Client: The target is the epoxyqueuosine reductase QueH from Desulfobulbaceae.

Target sequence: MTKLLLHVCCAPCAVYPTDFLLIRNYDITLFFYNPNIHPFREFQKRKESVEIFAENHNLPVLIDVQYRLTEFIRSVVFREKSRCSVCQQMRIKETALFAKNNGFDAFSTSLLYSKYQNHEEIRQQCLDLSKSLGIQFFYHDFREGWKIGIESSIAQGLYRQSYCGCIYSEQDRYDKSLRKKGKDNGEHDRSGYQQ

Starting nanobody, numbered sequentially along the chain: EVQLQESGGGLVQAGGSLRLSCAASGSTLSKYWNGWYRQAPGKQREVVAVITTDGTTIYVDSVKGRFTISRDNAKNTVYLQMNSLKPEDTAVYYCNVSDEDYGFYEEWGKGTLVTVSS

Folding the sequences together gives this model.
């Protein structure tokens, strides 16, 4: 059985990738490493939801319990418009390193499930890490299971987040004054993690 | 901006039925996902049922077969038919509208209390 480390950002996003891999007899361990989740109470909710998800599926899970506000902010200062690329790289790099150093055969990420993130950029970042670190990257376009994953996450009663996770995406979600500033070509992009 | 008003809550005996309504103004409900959530005393608000923009219905497992969500586009109203009620269903029920996952838009009603006595 291939021993695979699966990065997860949240419980709903993990549902379809987990089901996909288990049906194909992968030996998966969930990896919660998300320095991008703010504020602290939202971090706690997402961490707890992933713990519940792992327990309900009898899956091993590795949890980064640190709330890493300062680390994230320092990584994206003066680069806020391209922050999503930095954010994705932080998470998948740690996943690939952990997999390499802890006896996993491969890594993957639930980020490949998102309709709203730059799928090809995530794929390329993972391929680059696979080559540079010598650890296999398991690629599958989990977006095929978007609707099924949403339906299952609701049926399971999983916590459903209201924004991507970072304090900038929280601002985009709730700060109406930002939406009133002069947009030239329309509204804020829902995939605006790359804005 | 969508404004939401719930009605239909009340006291009911276990095994009974209630129908909740959520009337919307300010925008068309079918542009959004519409949901019913509930919050019991001392617990987190939890999803109960969702109806998507294309009319797909989704239920949390604990209410499947007992509750039915529906939408009447002509009345701009979403409903929750609750049958075979249990004391565990006692909660404040909220309707909402939202964009599909990770959306930038979300509005909530004020809630309606449902009490199920044994």
């Amino acid at each position: 059985m291939t021993k695979l480390l699966l990065h997860v950002c949240c419980a709903p996003c993990a549902v379809y990738p987990t089901d996909f891999l288990l049906i194909r007899n992968y030996d998966i361990t969930l990896f919660f490493y998300n320095p991008n989740i703010h504020p602290f109470r939202e971090f706690q909710k997402r961490k707890e939801s992933v713990e519940i998800f792992a327990e309900n599926h009898n899956l091993p899970v590795l949890i980064d319990v640190q709330y890493r506000l300062t680390e994230f902010i320092r990584s994206v200062v003066f680069r806020e418009k391209s922050r999503c690329s930095v954010c994705q790289q932080m998470r998948i790099k740690e996943t690939a390193l952990f997999a390499k150093n802890n006896g996993f055969d491969a890594f993957s990420t639930s980020l490949l499930y998102s309709k709203y993130q730059n799928h090809e950029e995530i794929r390329q970042q993972c391929l680059d890490l696979s080559k540079s670190l010598g650890i296999q990257f398991f690629y599958h376009d989990f977006r095929e299971g978007w609707k099924i994953g949403i339906e299952s996450s609701i049926a399971q009663g999983l916590y459903r987040q209201s924004y991507c996770g970072c304090i900038y995406s929280e601002q985009d979600r709730y700060d109406k004054s930002l939406r009133k500033k002069g947009k030239d070509n329309g509204e804020h992009d829902r995939s605006g993690y790359q804005q | 901006e969508v404004q939401l008003q719930e009605s239909g809550g009340g006291l009911v005996q276990a095994g009974g039925s209630l129908r909740l309504s959520c009337a919307a103004s300010g925008s068309t409900l079918s542009k959004y996902w519409n949901g019913w959530y509930r919050q019991a005393p001392g617990k987190q608000r939890e999803v109960v049922a969702v109806i998507t923009t294309d009319g797909t219905t989704i239920y949390v497992d604990s209410v499947k077969g007992r509750f039915t969500i529906s939408r009447d586009n002509a009345k701009n109203t979403v409903y929750l038919q609750m049958n075979s009620l249990k004391p565990e269903d006692t909660a404040v029920y909220y309707c909402n509208v939202s964009d599909e996952d990770y959306g930038f838009y979300e509005e909530w009603g004020k809630g309606t209390l449902v009490t199920v006595s044994s």

Consultant: Every structure and effect discussed here comes from computational prediction of the binding interface, not from measurement.

Client: Where does the W33I candidate land relative to the starting sequence?

Consultant: Far below it, in the predictions. The binder's Trp33, in CDR1, rests against Ile150 on a target helix. With isoleucine there, the nanobody has no reliable placement on the target. Both residues are hydrophobic, so a short, branched chain may be a poor substitute for a broad, flat ring. The starting design remains the parent sequence.

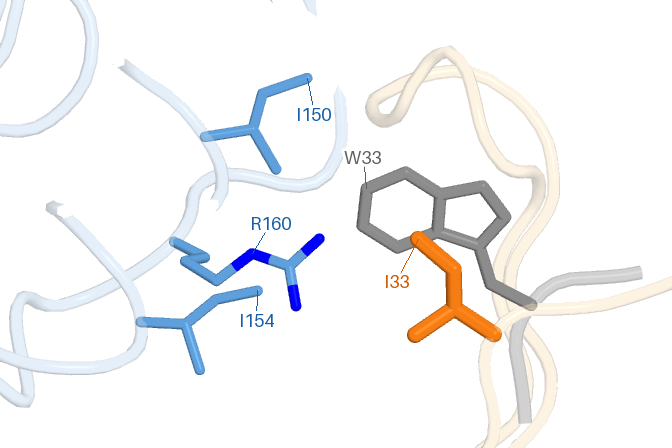
W33I beside the target's Ile150, Ile154 and Arg160, with the old side chain gray, the new one orange and target residues blue. The close-ups each come from a single predicted structure, whose polar contacts are dashed; the discussion ignores those that don't recur across predictions.

Client: How would binding shift if the binder took on G103M?

Consultant: It is predicted to strengthen. Gly103, in CDR3, offers only a backbone hydrogen bond to the target's Arg173. Methionine keeps that bond and lays its side chain against Tyr163 and Cys164 in a target loop, while the binder's Phe104 gains contact with the target's Tyr116. The flexible, nonpolar chain probably covers surface that glycine leaves bare. G103M joins the parent sequence.

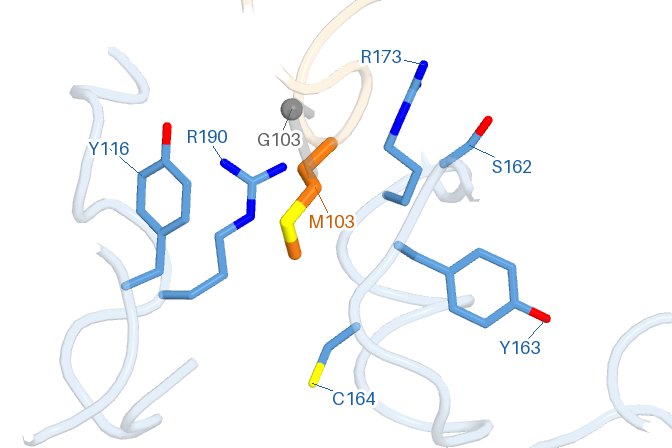
G103M with the target's Tyr116, Ser162, Tyr163, Cys164, Arg173 and Arg190.

Client: What's the predicted effect of D54E?

Consultant: Neutral. The binder's Asp54, in CDR2, only grazes the target's Lys147, and so does glutamate. A longer acidic side chain might reach the lysine's positive charge, but no salt bridge appears. The parent sequence keeps aspartate.

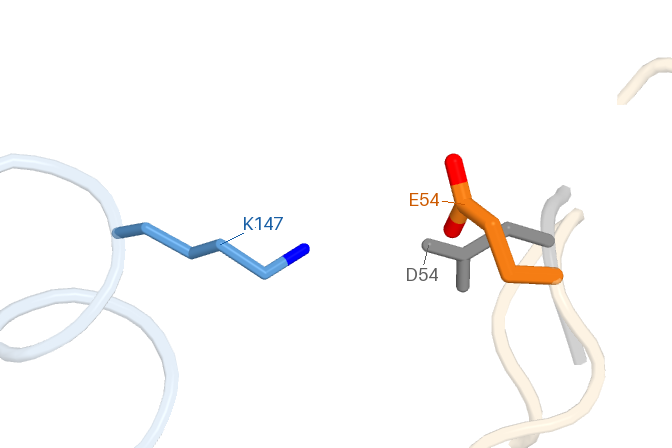
D54E near the target's Lys147.

Client: Where does Y59F stand against the parent sequence?

Consultant: On par, as modelled. With or without its hydroxyl, this CDR2 ring makes only marginal contact with the target's Ile154 and Ala155, which suggests the hydroxyl contributes little. Elsewhere, the binder's Glu100 settles against the target's Trp146 and Ile150, and its Val47 loses touch with the target's Gly157. Tyrosine stays.

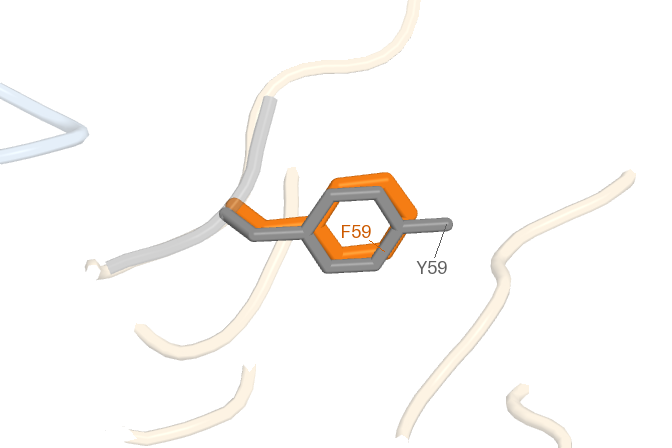
Y59F, with no target residue close enough to be drawn.

Client: What would I58T do to binding?

Consultant: It would likely weaken it, by the prediction. The binder's Ile58, in CDR2, lies against Glu151 and Ile154 on the target helix. Threonine touches the same residues, but it is smaller and more polar, so it presumably covers the hydrophobic Ile154 less well. The binder's Val47 also trades the target's Gly157 for Arg160. The parent sequence keeps isoleucine.

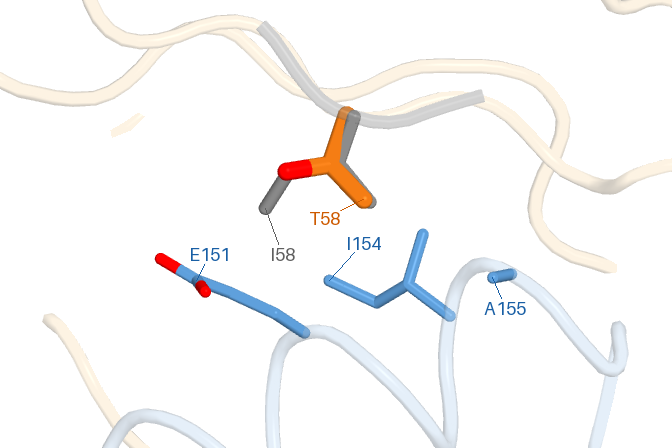
I58T against the target's Glu151, Ile154 and Ala155.

Client: How does D101Q affect binding?

Consultant: Neutral, as computed. The binder's Asp101, in CDR3, hydrogen-bonds to the target's Tyr116 and nestles against both that ring and Trp146. Glutamine keeps the packing but loses the bond, and the binder's Val47 parts from the target's Gly157. Neither the charge nor the bond seems essential. The substitution is not carried forward.

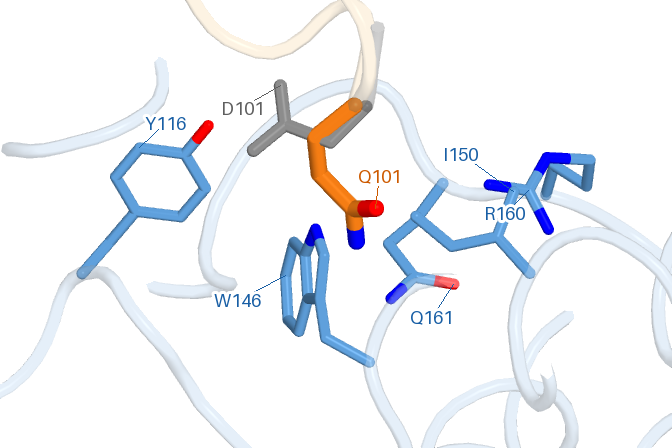
D101Q among the target's Tyr116, Trp146, Ile150, Arg160 and Gln161.

Client: And where does D101A land?

Consultant: Level with the parent sequence in the predictions. Alanine also lacks the hydrogen bond, yet it still touches the target's Tyr116 and Trp146. The binder's Phe104 loses contact with the target's Arg190. Since even a methyl group suffices, the useful contact probably lies close to the backbone. Asp101 stays.

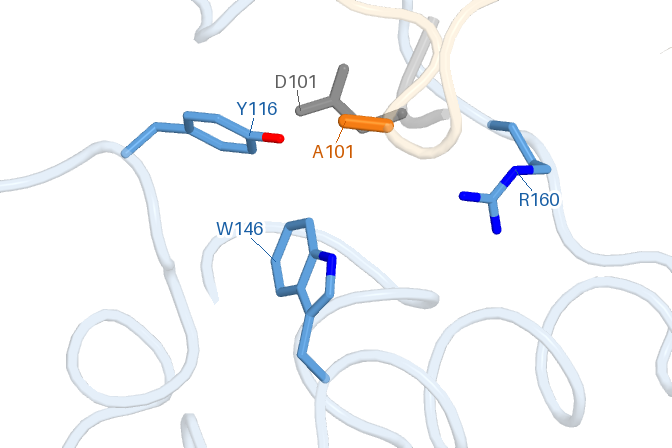
D101A with the target's Tyr116, Trp146 and Arg160.

Client: How would binding change with W33F?

Consultant: It is predicted to strengthen greatly. Where tryptophan meets only the target's Ile150, phenylalanine meets Ile154 as well, a helical turn away. The binder's Ile58 adds contact with the target's Ala155, and its Glu100 gains a hydrogen bond to Tyr116 and packing against Trp146. The binder's framework gives up some contacts: Val47 leaves Ile154 and Gly157, and Asp61 loses its backbone bond to Ala155. My inference is that the smaller ring keeps a flat hydrophobic face while letting the loops seat better. W33F joins G103M in the parent sequence.

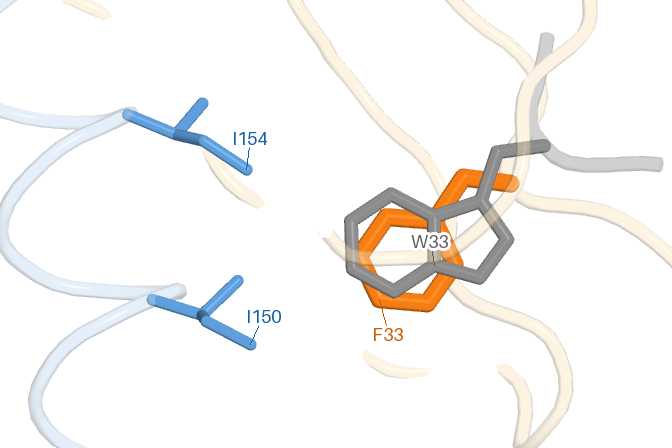
W33F beside the target's Ile150 and Ile154.

Client: What's the forecast for Y105D?

Consultant: Negative, and strongly so. The binder's Tyr105, in CDR3, just brushes the target's Arg173. Aspartate comes near Arg173 and Arg179 without forming a salt bridge to either. The nanobody shifts on the target, and its Glu100 loses a salt bridge to Lys115 and hydrogen bonds to Tyr116 and Trp146. The tyrosine may support the shape of CDR3, as its own contacts don't account for so large a drop. It stays.

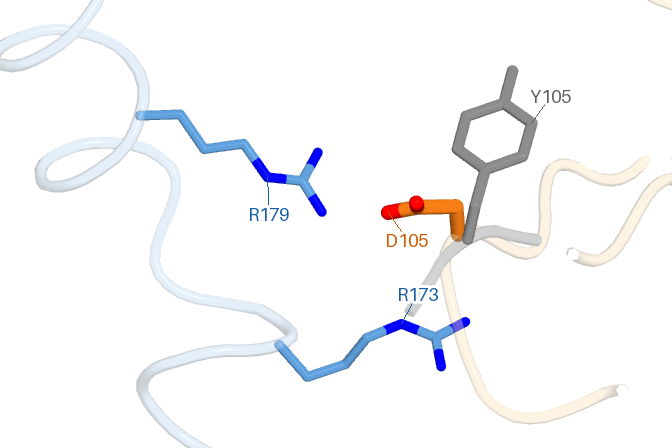
Y105D near the target's Arg173 and Arg179.

Client: How does the F33M candidate compare with the parent sequence?

Consultant: It is predicted to fall far below. Methionine at binder position 33 keeps the target's Ile154 but loses Ile150. The binder again moves, and its Glu100 gives up the same links to the target's Lys115, Tyr116 and Trp146. Together with the isoleucine result, this suggests that the position needs an aromatic ring as well as hydrophobicity. Phe33 is retained.

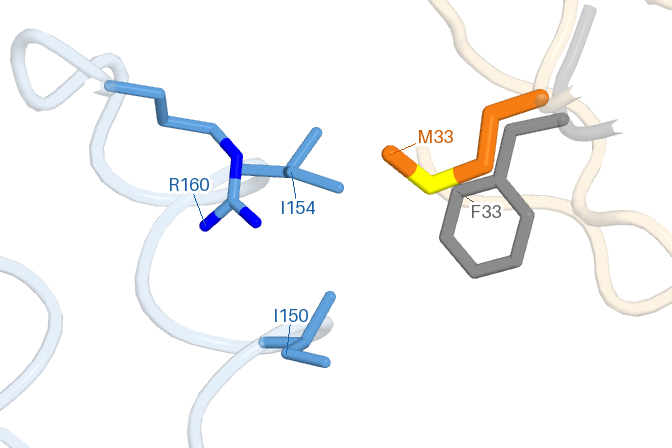
F33M with the target's Ile150, Ile154 and Arg160.

Client: Would binding shift if the binder took on Y102W?

Consultant: Probably not, according to the prediction. The binder's Tyr102, in CDR3, leans on the target's Arg160. Tryptophan does too, and extends to Ile154. However, the binder's Glu100 loses its hydrogen bond to the target's Tyr116 and a backbone bond to Arg160, so gains and losses may cancel. The parent sequence is unchanged.

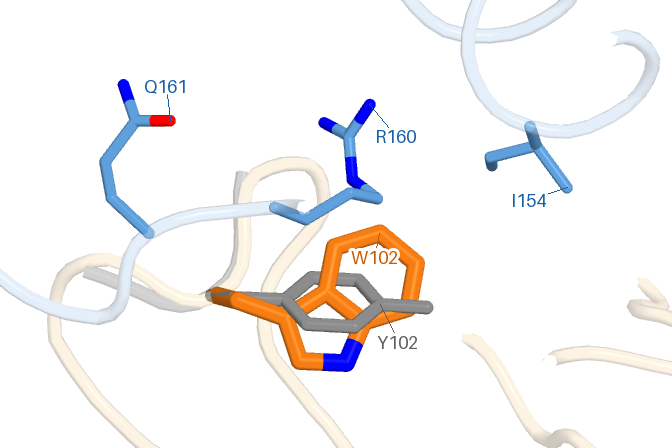
Y102W beside the target's Ile154, Arg160 and Gln161.

Client: What's the effect of Y102K?

Consultant: Positive, as modelled. Lysine keeps the contact with the target's Arg160 and adds a backbone hydrogen bond to Arg173, while the binder's Asp101 regains its bond to the target's Tyr116. In exchange, the binder's Phe33 leaves Ile150, and its Glu100 loses the Tyr116 bond and its packing against Trp146. A positive charge beside arginine is hardly an obvious fit. Perhaps lysine's slender chain preserves the packing while letting the loop adjust, though the contacts don't settle that. Y102K enters the parent sequence.

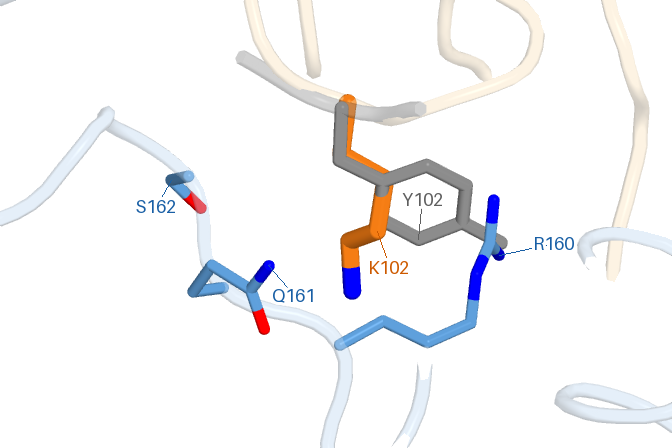
Y102K with the target's Arg160, Gln161 and Ser162.

Client: Where does E106G land?

Consultant: Far below the parent sequence in the predictions, with no dependable binding position. The binder's Glu106, in CDR3, lies only at the fringe of the target's Ser162 and Arg173, although in the starting design it makes a hydrogen bond and a salt bridge to them, respectively. Glycine removes a negative charge near the arginine and frees the backbone, and either change could matter. Glutamate stays.

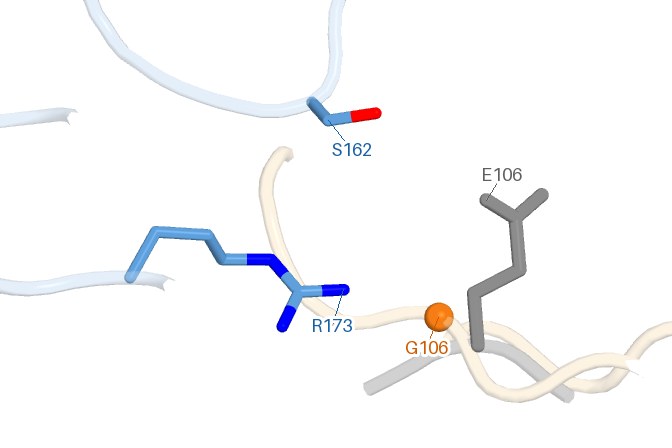
E106G near the target's Ser162 and Arg173.

Client: How would binding respond to F33Y?

Consultant: It is expected to hold steady. In the current parent sequence, the binder's Phe33 sits against the target's Ile154, and tyrosine does the same. The hydroxyl adds no new bond and seems to be tolerated, consistent with a site that suits a single aromatic ring. Phenylalanine remains.

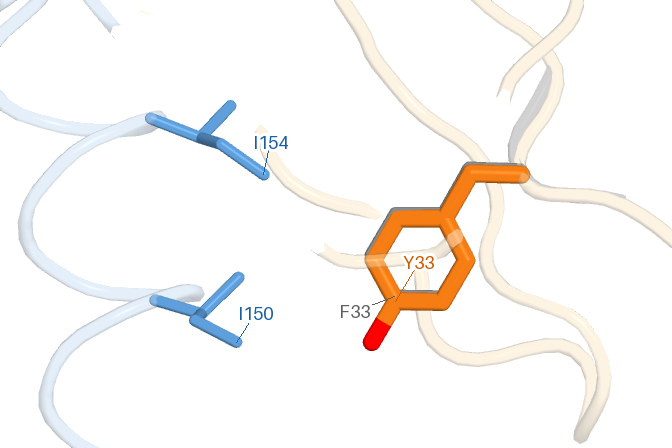
F33Y beside the target's Ile150 and Ile154.

Client: And the effect of I58W?

Consultant: Negative, by a large predicted margin. The binder's Ile58 now touches the target's Glu151, Ile154 and Ala155. Tryptophan loses Ala155, and the binder's Phe33 loses Ile154. Hydrogen bonds return from the binder's Asp61 to Ala155 and from its Glu106 to Ser162, but they don't compensate. The bulky ring probably disturbs the fit along the helix. Isoleucine stays.

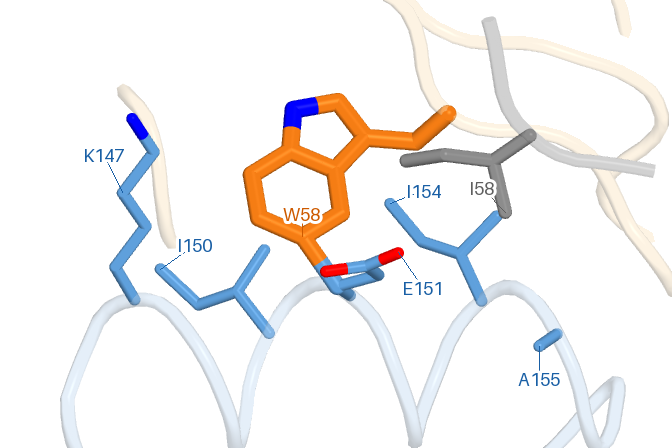
I58W against the target's Lys147, Ile150, Glu151, Ile154 and Ala155.

Client: Where does I58R fall relative to the parent sequence?

Consultant: Far below it, as computed. Arginine forms a salt bridge with the target's Glu151 and still touches Ile154, but loses Ala155. The binder's Asp61 and Glu106 make the same bonds as with tryptophan, and its Gln44 adds one to the target's Glu48. Yet the binder's Phe33 again leaves Ile154, and its Glu100 loses the salt bridge to Lys115. The new polar links seem a poor trade for a snug hydrophobic fit, so Ile58 is kept.

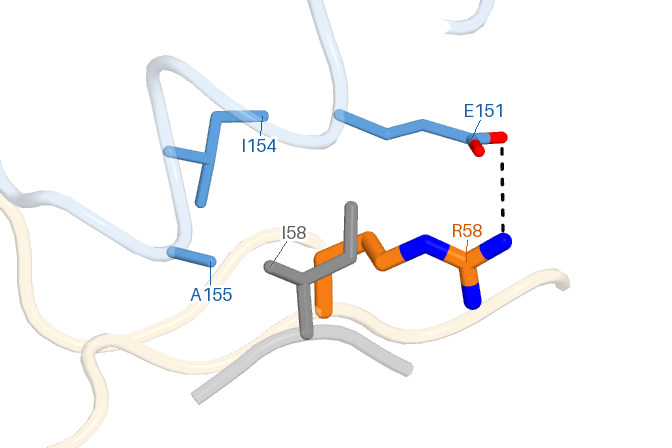
I58R with the target's Glu151, Ile154 and Ala155.

Client: How would binding shift with M103V?

Consultant: The prediction is that it would weaken. The binder's Met103 lies along the target's Ser162, Tyr163 and Cys164. Valine keeps Ser162, Tyr163 and the backbone bond to Arg173, but exchanges Cys164 for Tyr193. The binder's Glu1 also gains a salt bridge to the target's Lys176. Methionine's longer, unbranched chain probably follows this loop better, and it stays.

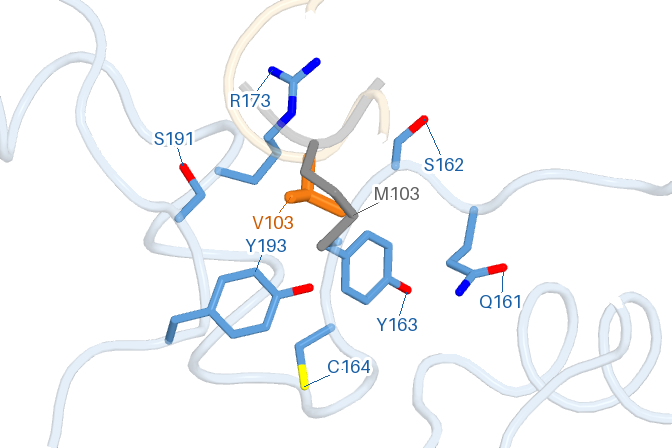
M103V among the target's Gln161, Ser162, Tyr163, Cys164, Arg173 and Tyr193.

Client: Which design comes out best overall?

Consultant: The one carrying W33F + Y102K + G103M. It is predicted to bind far better than the starting design, and its interface is modelled with confidence.

Its sequence is: EVQLQESGGGLVQAGGSLRLSCAASGSTLSKYFNGWYRQAPGKQREVVAVITTDGTTIYVDSVKGRFTISRDNAKNTVYLQMNSLKPEDTAVYYCNVSDEDKMFYEEWGKGTLVTVSS

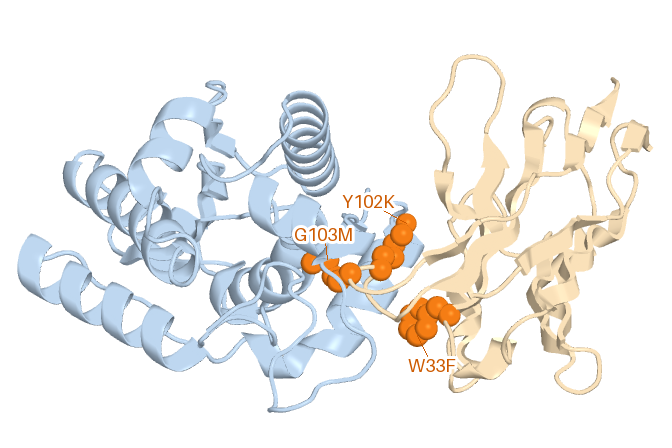
The final complex, with the target pale blue, the binder pale orange and the side chains that differ from the start as orange spheres.

Client: So what does this target want from a binder?

Consultant: The predictions favor compact hydrophobic coverage of the target helix around Ile154, supplied by the binder's Phe33, Val50 and Ile58. Position 33 does best with phenylalanine or tyrosine, less well with tryptophan, and badly with isoleucine or methionine. Position 58 prefers isoleucine to the polar, bulky and charged alternatives tried.

They also favor a CDR3 fitted against the neighboring target loops. The binder's Glu100 pairs with Lys115 and hydrogen-bonds to Trp146 and Arg160, though no substitution tests it directly. The binder's Asp101 and Phe104 sit against Tyr116. Position 102 does better with lysine than with tyrosine or tryptophan, and position 103 favors a long, flexible, nonpolar chain that reaches the target's Tyr163 and Cys164. Both make backbone bonds to Arg173.

Binder positions 54, 59 and 101 tolerate the changes tried. The predictions argue against replacing Tyr105 with aspartate or Glu106 with glycine, however light their contacts look, and against gaining a salt bridge at the cost of the hydrophobic fit around the target's Ile154.